Reading the interface between a nanobody and SdhE

SdhE is a small protein from Gammaproteobacteria that helps attach the FAD cofactor to succinate dehydrogenase. The site considered here is made of two helical stretches and the loop between them, and the binder is a nanobody of 119 residues.

Target sequence: MMTASDNRRARLLWQCRRGMRELDLMLLAYVDSRYHELDAAGVQRLEQLLEYPDQVLLEVLMGRQPPADPALAELARAIRAAAGSHDG

Starting nanobody: EVQLVESGGGLVQPGRSLTLSCAASGFVNKYYFMGWYRQAPGKQRELVAAILIDAPTYADSVKGRFTISRDNAKNSIYLQMNSLRPEDTALYYCARRLYGHRDDEFPYWGQGTQVTVSS

This is the structural model for those sequences.
């Protein structure tokens, strides 16, 4: 039986699967490795970021259109950095 | 190249349980979706359960009765089916989707394993 925190993480993982290779790799790697480090505000910011349409989200995560909100901009940088840590 | 081998199907009475297994050969990245689909005669193939990393999802018709799990060391997924009903009768397929592809792109499929629930 999953806990409430496990259920929220599970829903986030499925929200991260956008069907675009670049987005899926960055988002899934970030959540898989970092979700347990996030406080409630961090999780809420991730949920907010995932509300972007796919093309906007890609530009944000690639660093080409940083969000005006500094917390979201910092999150985008962390997600991008998590993708760079894979052994690919 | 990936091969999928399903097992565990059979004929059972309503209310009983079965466990399906699916072993994948070849390289499997944990970010690949794996899951179970089923097809009853005259019906379209439908998703039953899937797992992404360690996060399961279920069709509404099986929630609370079926449990999907994954063993990454064995490249295998399992479907525990409890409280089986006649409407669960179907050919059950294991499936693995390729990395980052659209939902309508077909993954690798196994041969299927038959589950028949009948008194």
């Amino acid at each position: 039986m999953m806990t409430a925190s496990d259920n929220r993480r599970a829903r986030l993982l499925w929200q991260c699967r956008r069907g675009m290779r670049e987005l899926d790799l960055m988002l899934l790697a970030y959540v898989d490795s970092r979700y347990h480090e996030l406080d409630a505000a961090g999780v809420q910011r991730l949920e907010q970021l995932l509300e972007y349409p796919d093309q906007v989200l890609l530009e944000v995560l690639m660093g080409r259109q940083p969000p005006a909100d500094p917390a979201l901009a910092e999150l985008a940088r962390a997600i991008r950095a998590a993708a760079g840590s894979h052994d690919g | 190249e990936v091969q999928l081998v399903e097992s565990g199907g059979g004929l059972v009475q309503p209310g009983r349980s079965l466990t399906l297994s699916c072993a994948a050969s070849g390289f499997v990245n944990k970010y690949y979706f794996m899951g179970w689909y089923r097809q009853a005669p005259g019906k379209q193939r439908e998703l039953v359960a899937a797992i992404l990393i360690d996060a399961p999802t279920y069709a509404d018709s099986v929630k609370g009765r079926f449990t999907i799990s994954r063993d990454n060391a064995k490249n295998s997924i399992y479907l525990q089916m409890n409280s089986l009903r006649p409407e669960d009768t179907a050919l059950y397929y294991c499936a693995r989707r390729l990395y980052g592809h659209r939902d309508d792109e077909f993954p690798y499929w196994g041969q299927g394993t038959q589950v028949t629930v009948s008194s």

Numbering runs sequentially along each chain, without an antibody scheme. On the target, one helix carries Arg9, Ala10, Leu13 and Trp14, the loop spans Arg17 to Met20, and the next helix presents Arg21, Asp24, Leu25, Leu28, Ala29 and Asp32. The nanobody faces them with its binding loops, CDR1, CDR2 and CDR3.

Every structure here is predicted, and every outcome is computed from the modelled interface rather than measured. Each design is compared with its parent, the best design so far, and its mutations are kept only if it becomes the new parent.

What happens on changing the binder's Thr57 to Asp and Tyr99 to Gly?

Prediction: The modelled interaction stays about the same. Either residue at 57 rests against target Trp14. In CDR3, glycine gives up the tyrosine's packing on target Arg21 and Leu25, but binder Leu98 and Tyr31 take up those contacts, which may compensate.

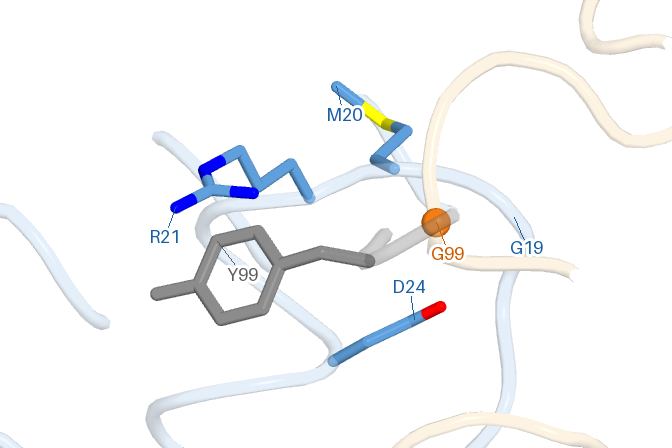
Tyr99 to Gly near target Gly19, Met20, Arg21 and Asp24, with the parent laid onto the new pose, the old side chain gray, the new one orange and target residues blue. Throughout, dashed lines are the polar contacts of just the one model drawn; the text counts only contacts that most of the models share.

How about Phe33 to Ile in CDR1, with Leu98 to Pro in CDR3?

Prediction: The modelled interaction gets stronger, and this design becomes the parent. Ile33 keeps the contact with target Trp14 and also reaches Arg17. Pro98 makes a backbone hydrogen bond to that same arginine, where leucine had no consistent partner. Either mutation could account for the gain.

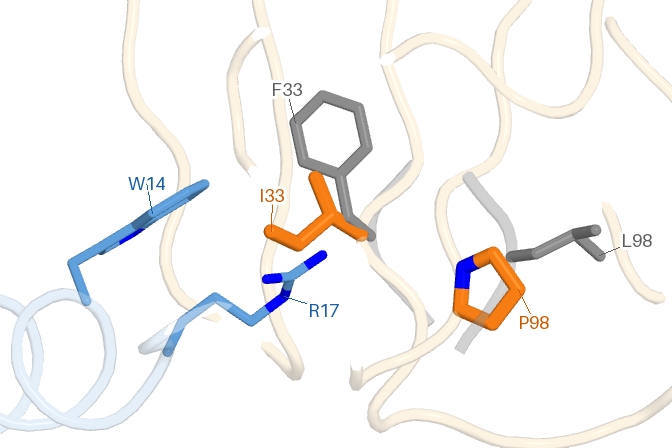
Phe33 to Ile and Leu98 to Pro beside target Trp14 and Arg17.

What do Lys30 to Asn and Tyr31 to His do in CDR1?

Prediction: They make the modelled interaction much weaker, and the nanobody can no longer be placed reliably. In the parent, Lys30 forms a salt bridge with target Asp32, while Tyr31 hydrogen bonds to it and lies against Leu28 and Ala29. Removing the charge and shrinking the ring plausibly loosens the hold on this helix.

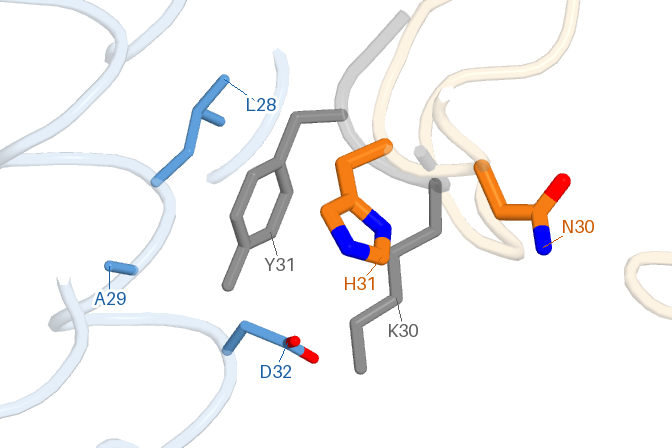
Lys30 to Asn and Tyr31 to His, laid onto the parent's pose near target Leu28, Ala29 and Asp32.

What follows from Asp54 to Thr in CDR2?

Prediction: A much weaker modelled interaction, with no dependable pose. The parent's Asp54 pairs with the positive charge of target Arg9, a salt bridge that neutral threonine cannot supply.

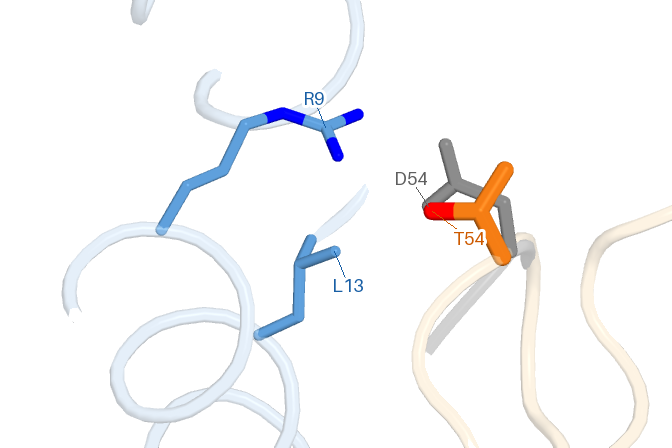
Asp54 to Thr, laid onto the parent's pose beside target Arg9 and Leu13.

And Ile51 to Phe, in the same loop?

Prediction: The modelled interaction weakens sharply, leaving the binder's placement uncertain. Ile51 only grazes target Trp14, so direct contacts do not explain the drop. The larger ring may disturb the nanobody's own packing beneath CDR2.

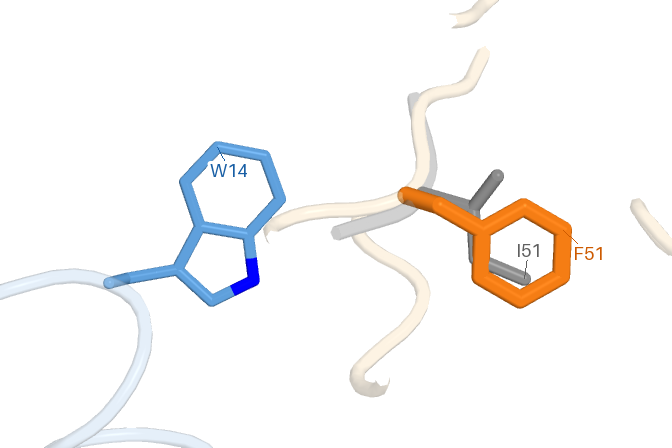
Ile51 to Phe, laid onto the parent's pose near target Trp14.

What if CDR3 takes Pro98 to Tyr and Tyr99 to Asn?

Prediction: The modelled interaction gets weaker. Position 98 loses its backbone hydrogen bond to target Arg17. Asn99 touches that arginine but leaves the target patch the tyrosine covered, Arg21, Asp24 and Leu25. Binder Gly100 also loses its backbone bond to Asp24, so shifting the ring along by one position does not preserve the loop's contacts.

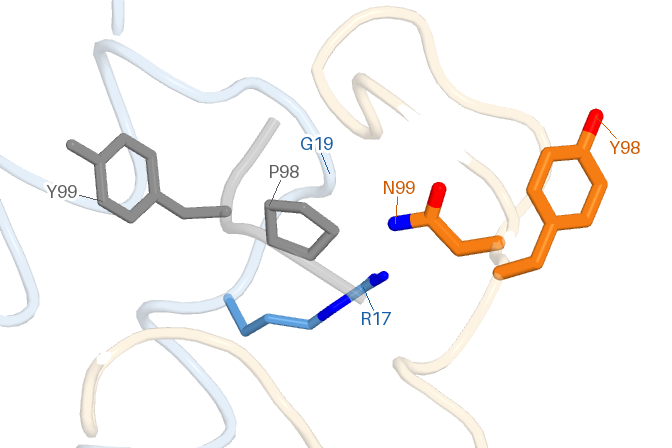
Pro98 to Tyr and Tyr99 to Asn near target Arg17 and Gly19, with the parent laid onto the new pose.

How does Leu52 to Tyr fare in CDR2?

Prediction: The modelled interaction is far weaker, and no pose can be trusted. The parent's Leu52 sits among target Leu13, Trp14, Arg17 and Leu28. That largely nonpolar hollow probably has too little room for a ring tipped with a hydroxyl.

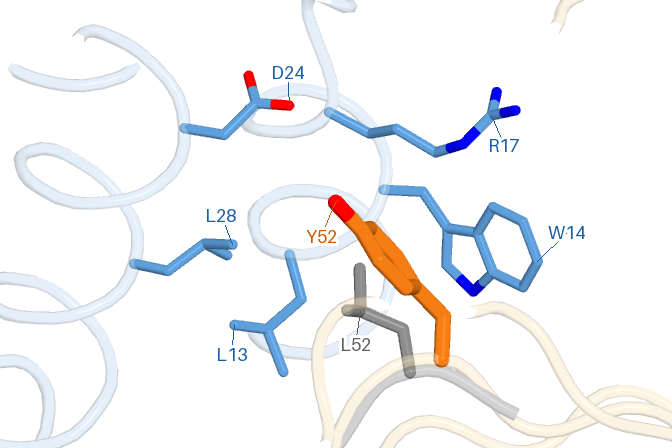
Leu52 to Tyr among target Leu13, Trp14, Arg17, Asp24 and Leu28.

What comes of pairing the binder mutations Asp54 to Asn and Arg97 to Tyr?

Prediction: Together they weaken the modelled interaction. Asn54 reaches target Arg9 with a hydrogen bond in place of the salt bridge. Tyr97 removes a positive charge near target Arg17 but hardly contacts it, and binder Tyr99 and Gly100 lose their contacts with target Asp24. The lost charge pair fits the threonine result at 54, though either mutation could contribute.

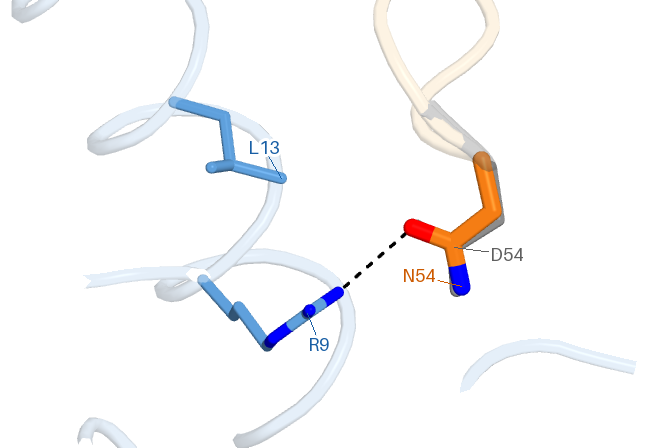
Asp54 to Asn beside target Arg9 and Leu13.

What about the binder's Tyr32 to Asp, in CDR1?

Prediction: The modelled interaction gets much stronger, making this the new parent. Neither residue holds a lasting contact with the target, and the visible gain is elsewhere, a hydrogen bond from binder Tyr99 to target Arg21. The contacts leave so large an effect mostly unexplained. Aspartate may shift the neighboring loops, or its negative charge may suit this arginine-rich site from a distance.

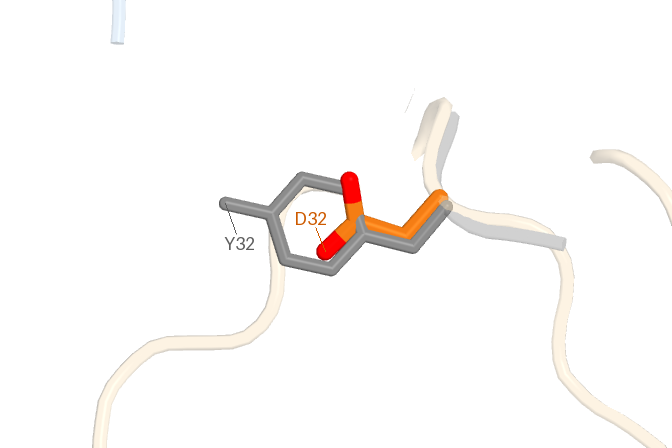
The binder's Tyr32 to Asp, with no target residue close enough to draw.

How does this parent respond to Val28 to Thr and Tyr99 to Gly?

Prediction: Its modelled interaction gets weaker. Binder position 28 has no regular target partner either way. Gly99 loses the hydrogen bond to target Arg21 and the ring's packing, and merely brushes Asp24. The same mutation was tolerated earlier, perhaps because Tyr99 then lacked that hydrogen bond, although the accompanying mutations differ too.

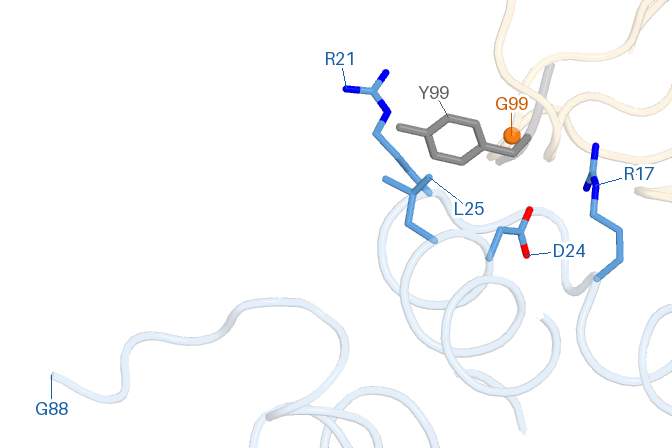
Tyr99 to Gly with target Arg17, Arg21, Asp24 and Leu25.

What is the effect of Leu52 to Ile in CDR2 plus Gly100 to Arg in CDR3?

Prediction: A large loss in the modelled interaction. Ile52 retains the contacts with target Leu13, Trp14 and Leu28. Arg100 gives up the backbone bond to target Asp24 and brings a like charge against Arg21, while binder Pro98 and Tyr99 lose their hydrogen bonds. This points toward position 100 without isolating it.

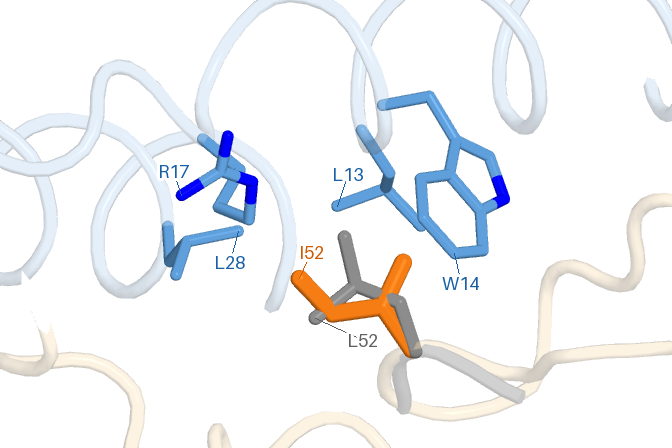
Leu52 to Ile among target Leu13, Trp14, Arg17 and Leu28.

Where do Ile33 to Arg and Pro98 to Ala take the binder?

Prediction: The modelled interaction becomes weaker. Arg33 still lies against target Trp14 and Arg17, but now puts two positive charges side by side. Ala98 loses the backbone bond to Arg17, possibly because proline's rigid ring helped position the loop.

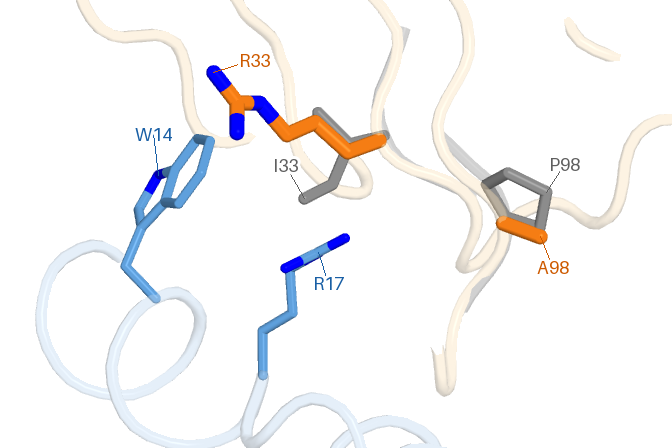
Ile33 to Arg and Pro98 to Ala beside target Trp14 and Arg17.

What about Ile53 to Leu in CDR2 and His101 to Tyr in CDR3?

Prediction: There is little change in the modelled interaction, so the parent stays. Leu53 keeps the contact with target Asp32 and adds Leu13. Position 101 makes a backbone hydrogen bond to target Arg17 with either side chain, which may be why it tolerates the swap.

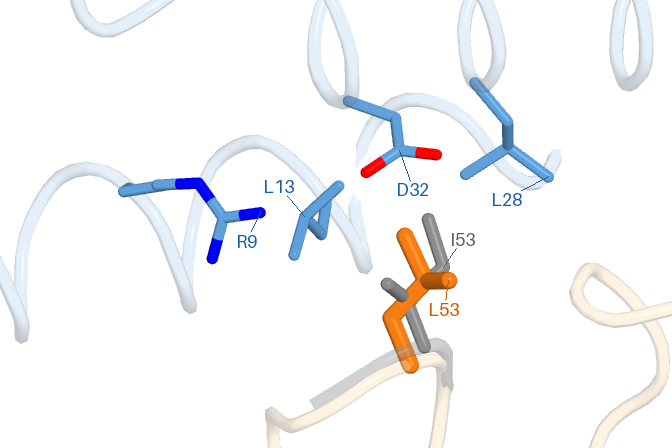
Ile53 to Leu near target Arg9, Leu13, Leu28 and Asp32.

What does the binder's Arg97 to Gln do on its own?

Prediction: The modelled interaction holds about level. Arg97 presses against target Arg17 despite their like charges, whereas glutamine offers it backbone and side-chain hydrogen bonds. Binder Tyr31 gains a backbone bond to Arg17 too, but His101 loses its own, which may offset the benefit.

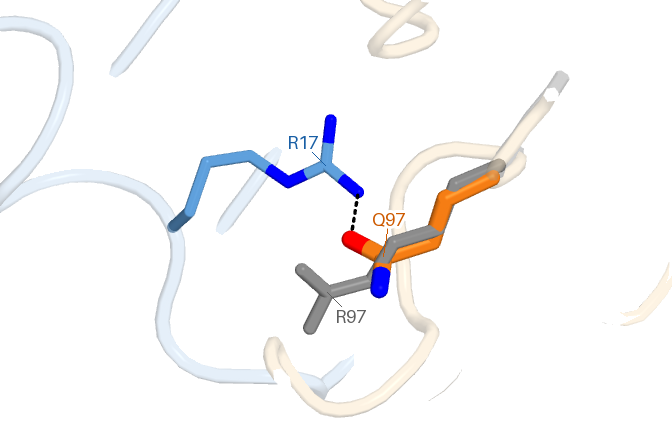
Arg97 to Gln beside target Arg17.

And Arg97 to Ser, at the same position?

Prediction: The modelled interaction gets stronger, and this design becomes the parent. Like glutamine, serine removes the like charge and hydrogen bonds to target Arg17, and binder Tyr31 gains its backbone bond. Here, however, binder His101 keeps its bond and Tyr99 also settles against Arg17. Since neutral glutamine gave no gain, serine's small size probably helps the loop close around the arginine.

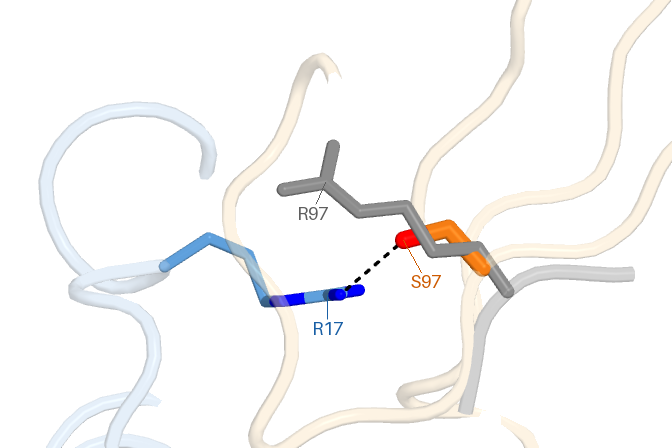
Arg97 to Ser beside target Arg17.

What happens with Phe27 to Asn in CDR1 and Gly100 to Pro in CDR3?

Prediction: The modelled interaction gets much weaker. Pro100 touches target Arg21 but loses the backbone bond to Asp24, consistent with proline having no amide hydrogen to donate. Hydrogen bonds from binder Tyr31 to target Asp32 and from binder Tyr99 to target Arg21 also disappear. Neither residue at 27 stays in contact with the target, though an effect on CDR1's shape is possible.

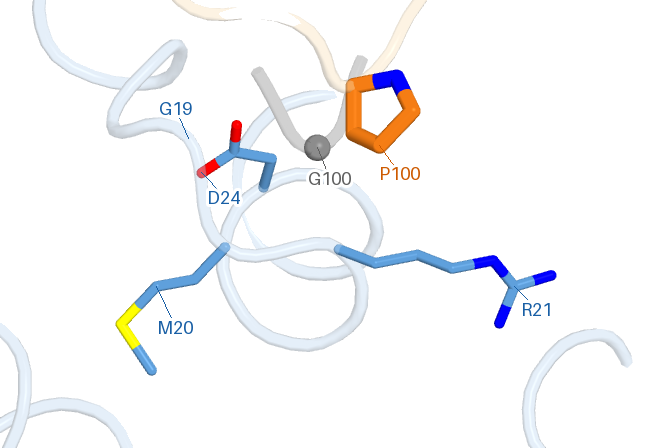
Gly100 to Pro near target Gly19, Met20, Arg21 and Asp24.

How do Tyr99 to Phe and Gly100 to Glu play out in CDR3?

Prediction: They leave the modelled interaction far weaker. Glu100 forms a salt bridge with target Arg21, and Phe99 still packs along that helix. Yet the Gly100 backbone bond to target Asp24 is gone, as are the hydrogen bonds from binder Tyr99 to target Arg21 and binder Tyr31 to target Asp32. The new charge pair apparently cannot make up for them.

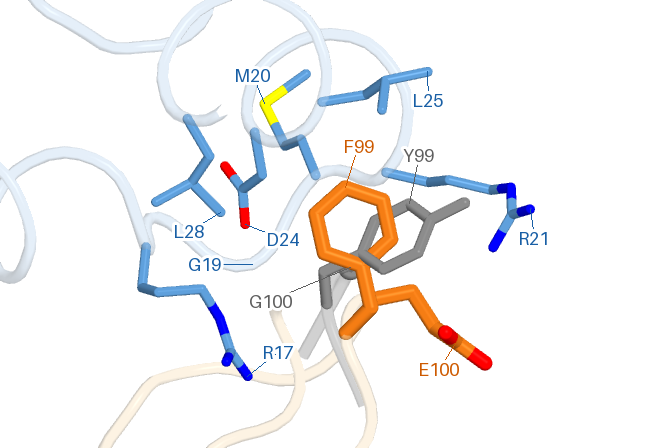
Tyr99 to Phe and Gly100 to Glu with target residues including Arg17, Arg21, Asp24, Leu25 and Leu28.

The best design overall carries Tyr32 to Asp, Phe33 to Ile, Arg97 to Ser and Leu98 to Pro. Its interface is confidently predicted, and its modelled interaction is much stronger than the starting nanobody's.

Final sequence: EVQLVESGGGLVQPGRSLTLSCAASGFVNKYDIMGWYRQAPGKQRELVAAILIDAPTYADSVKGRFTISRDNAKNSIYLQMNSLRPEDTALYYCARSPYGHRDDEFPYWGQGTQVTVSS

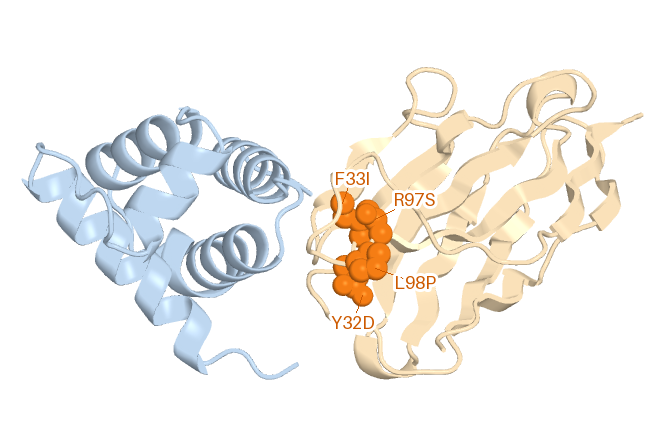
The whole final complex, with SdhE pale blue, the nanobody pale orange and the side chains that differ from the start as orange spheres.

The predictions favor a binder that surrounds target Arg17 with neutral residues and backbone hydrogen bonds, using Ile33, a small polar Ser97 and Pro98. They favor opposite charges at the edges, with binder Asp54 facing target Arg9, and binder Lys30, alongside Tyr31, facing target Asp32. Between them, an aliphatic residue such as binder Leu52 suits target Leu13, Trp14 and Leu28. Binder Tyr99 and Gly100 supply packing and hydrogen bonds at target Arg21 and Asp24, and aspartate is preferred to tyrosine at binder position 32 even without direct contact.

The predictions disfavor aromatic bulk at binder positions 51 and 52 and loss of the negative charge at 54. With less certainty, because these mutations came in pairs, they also argue against a positive charge at 33, changing Lys30 and Tyr31 together, and replacing Pro98 or Gly100.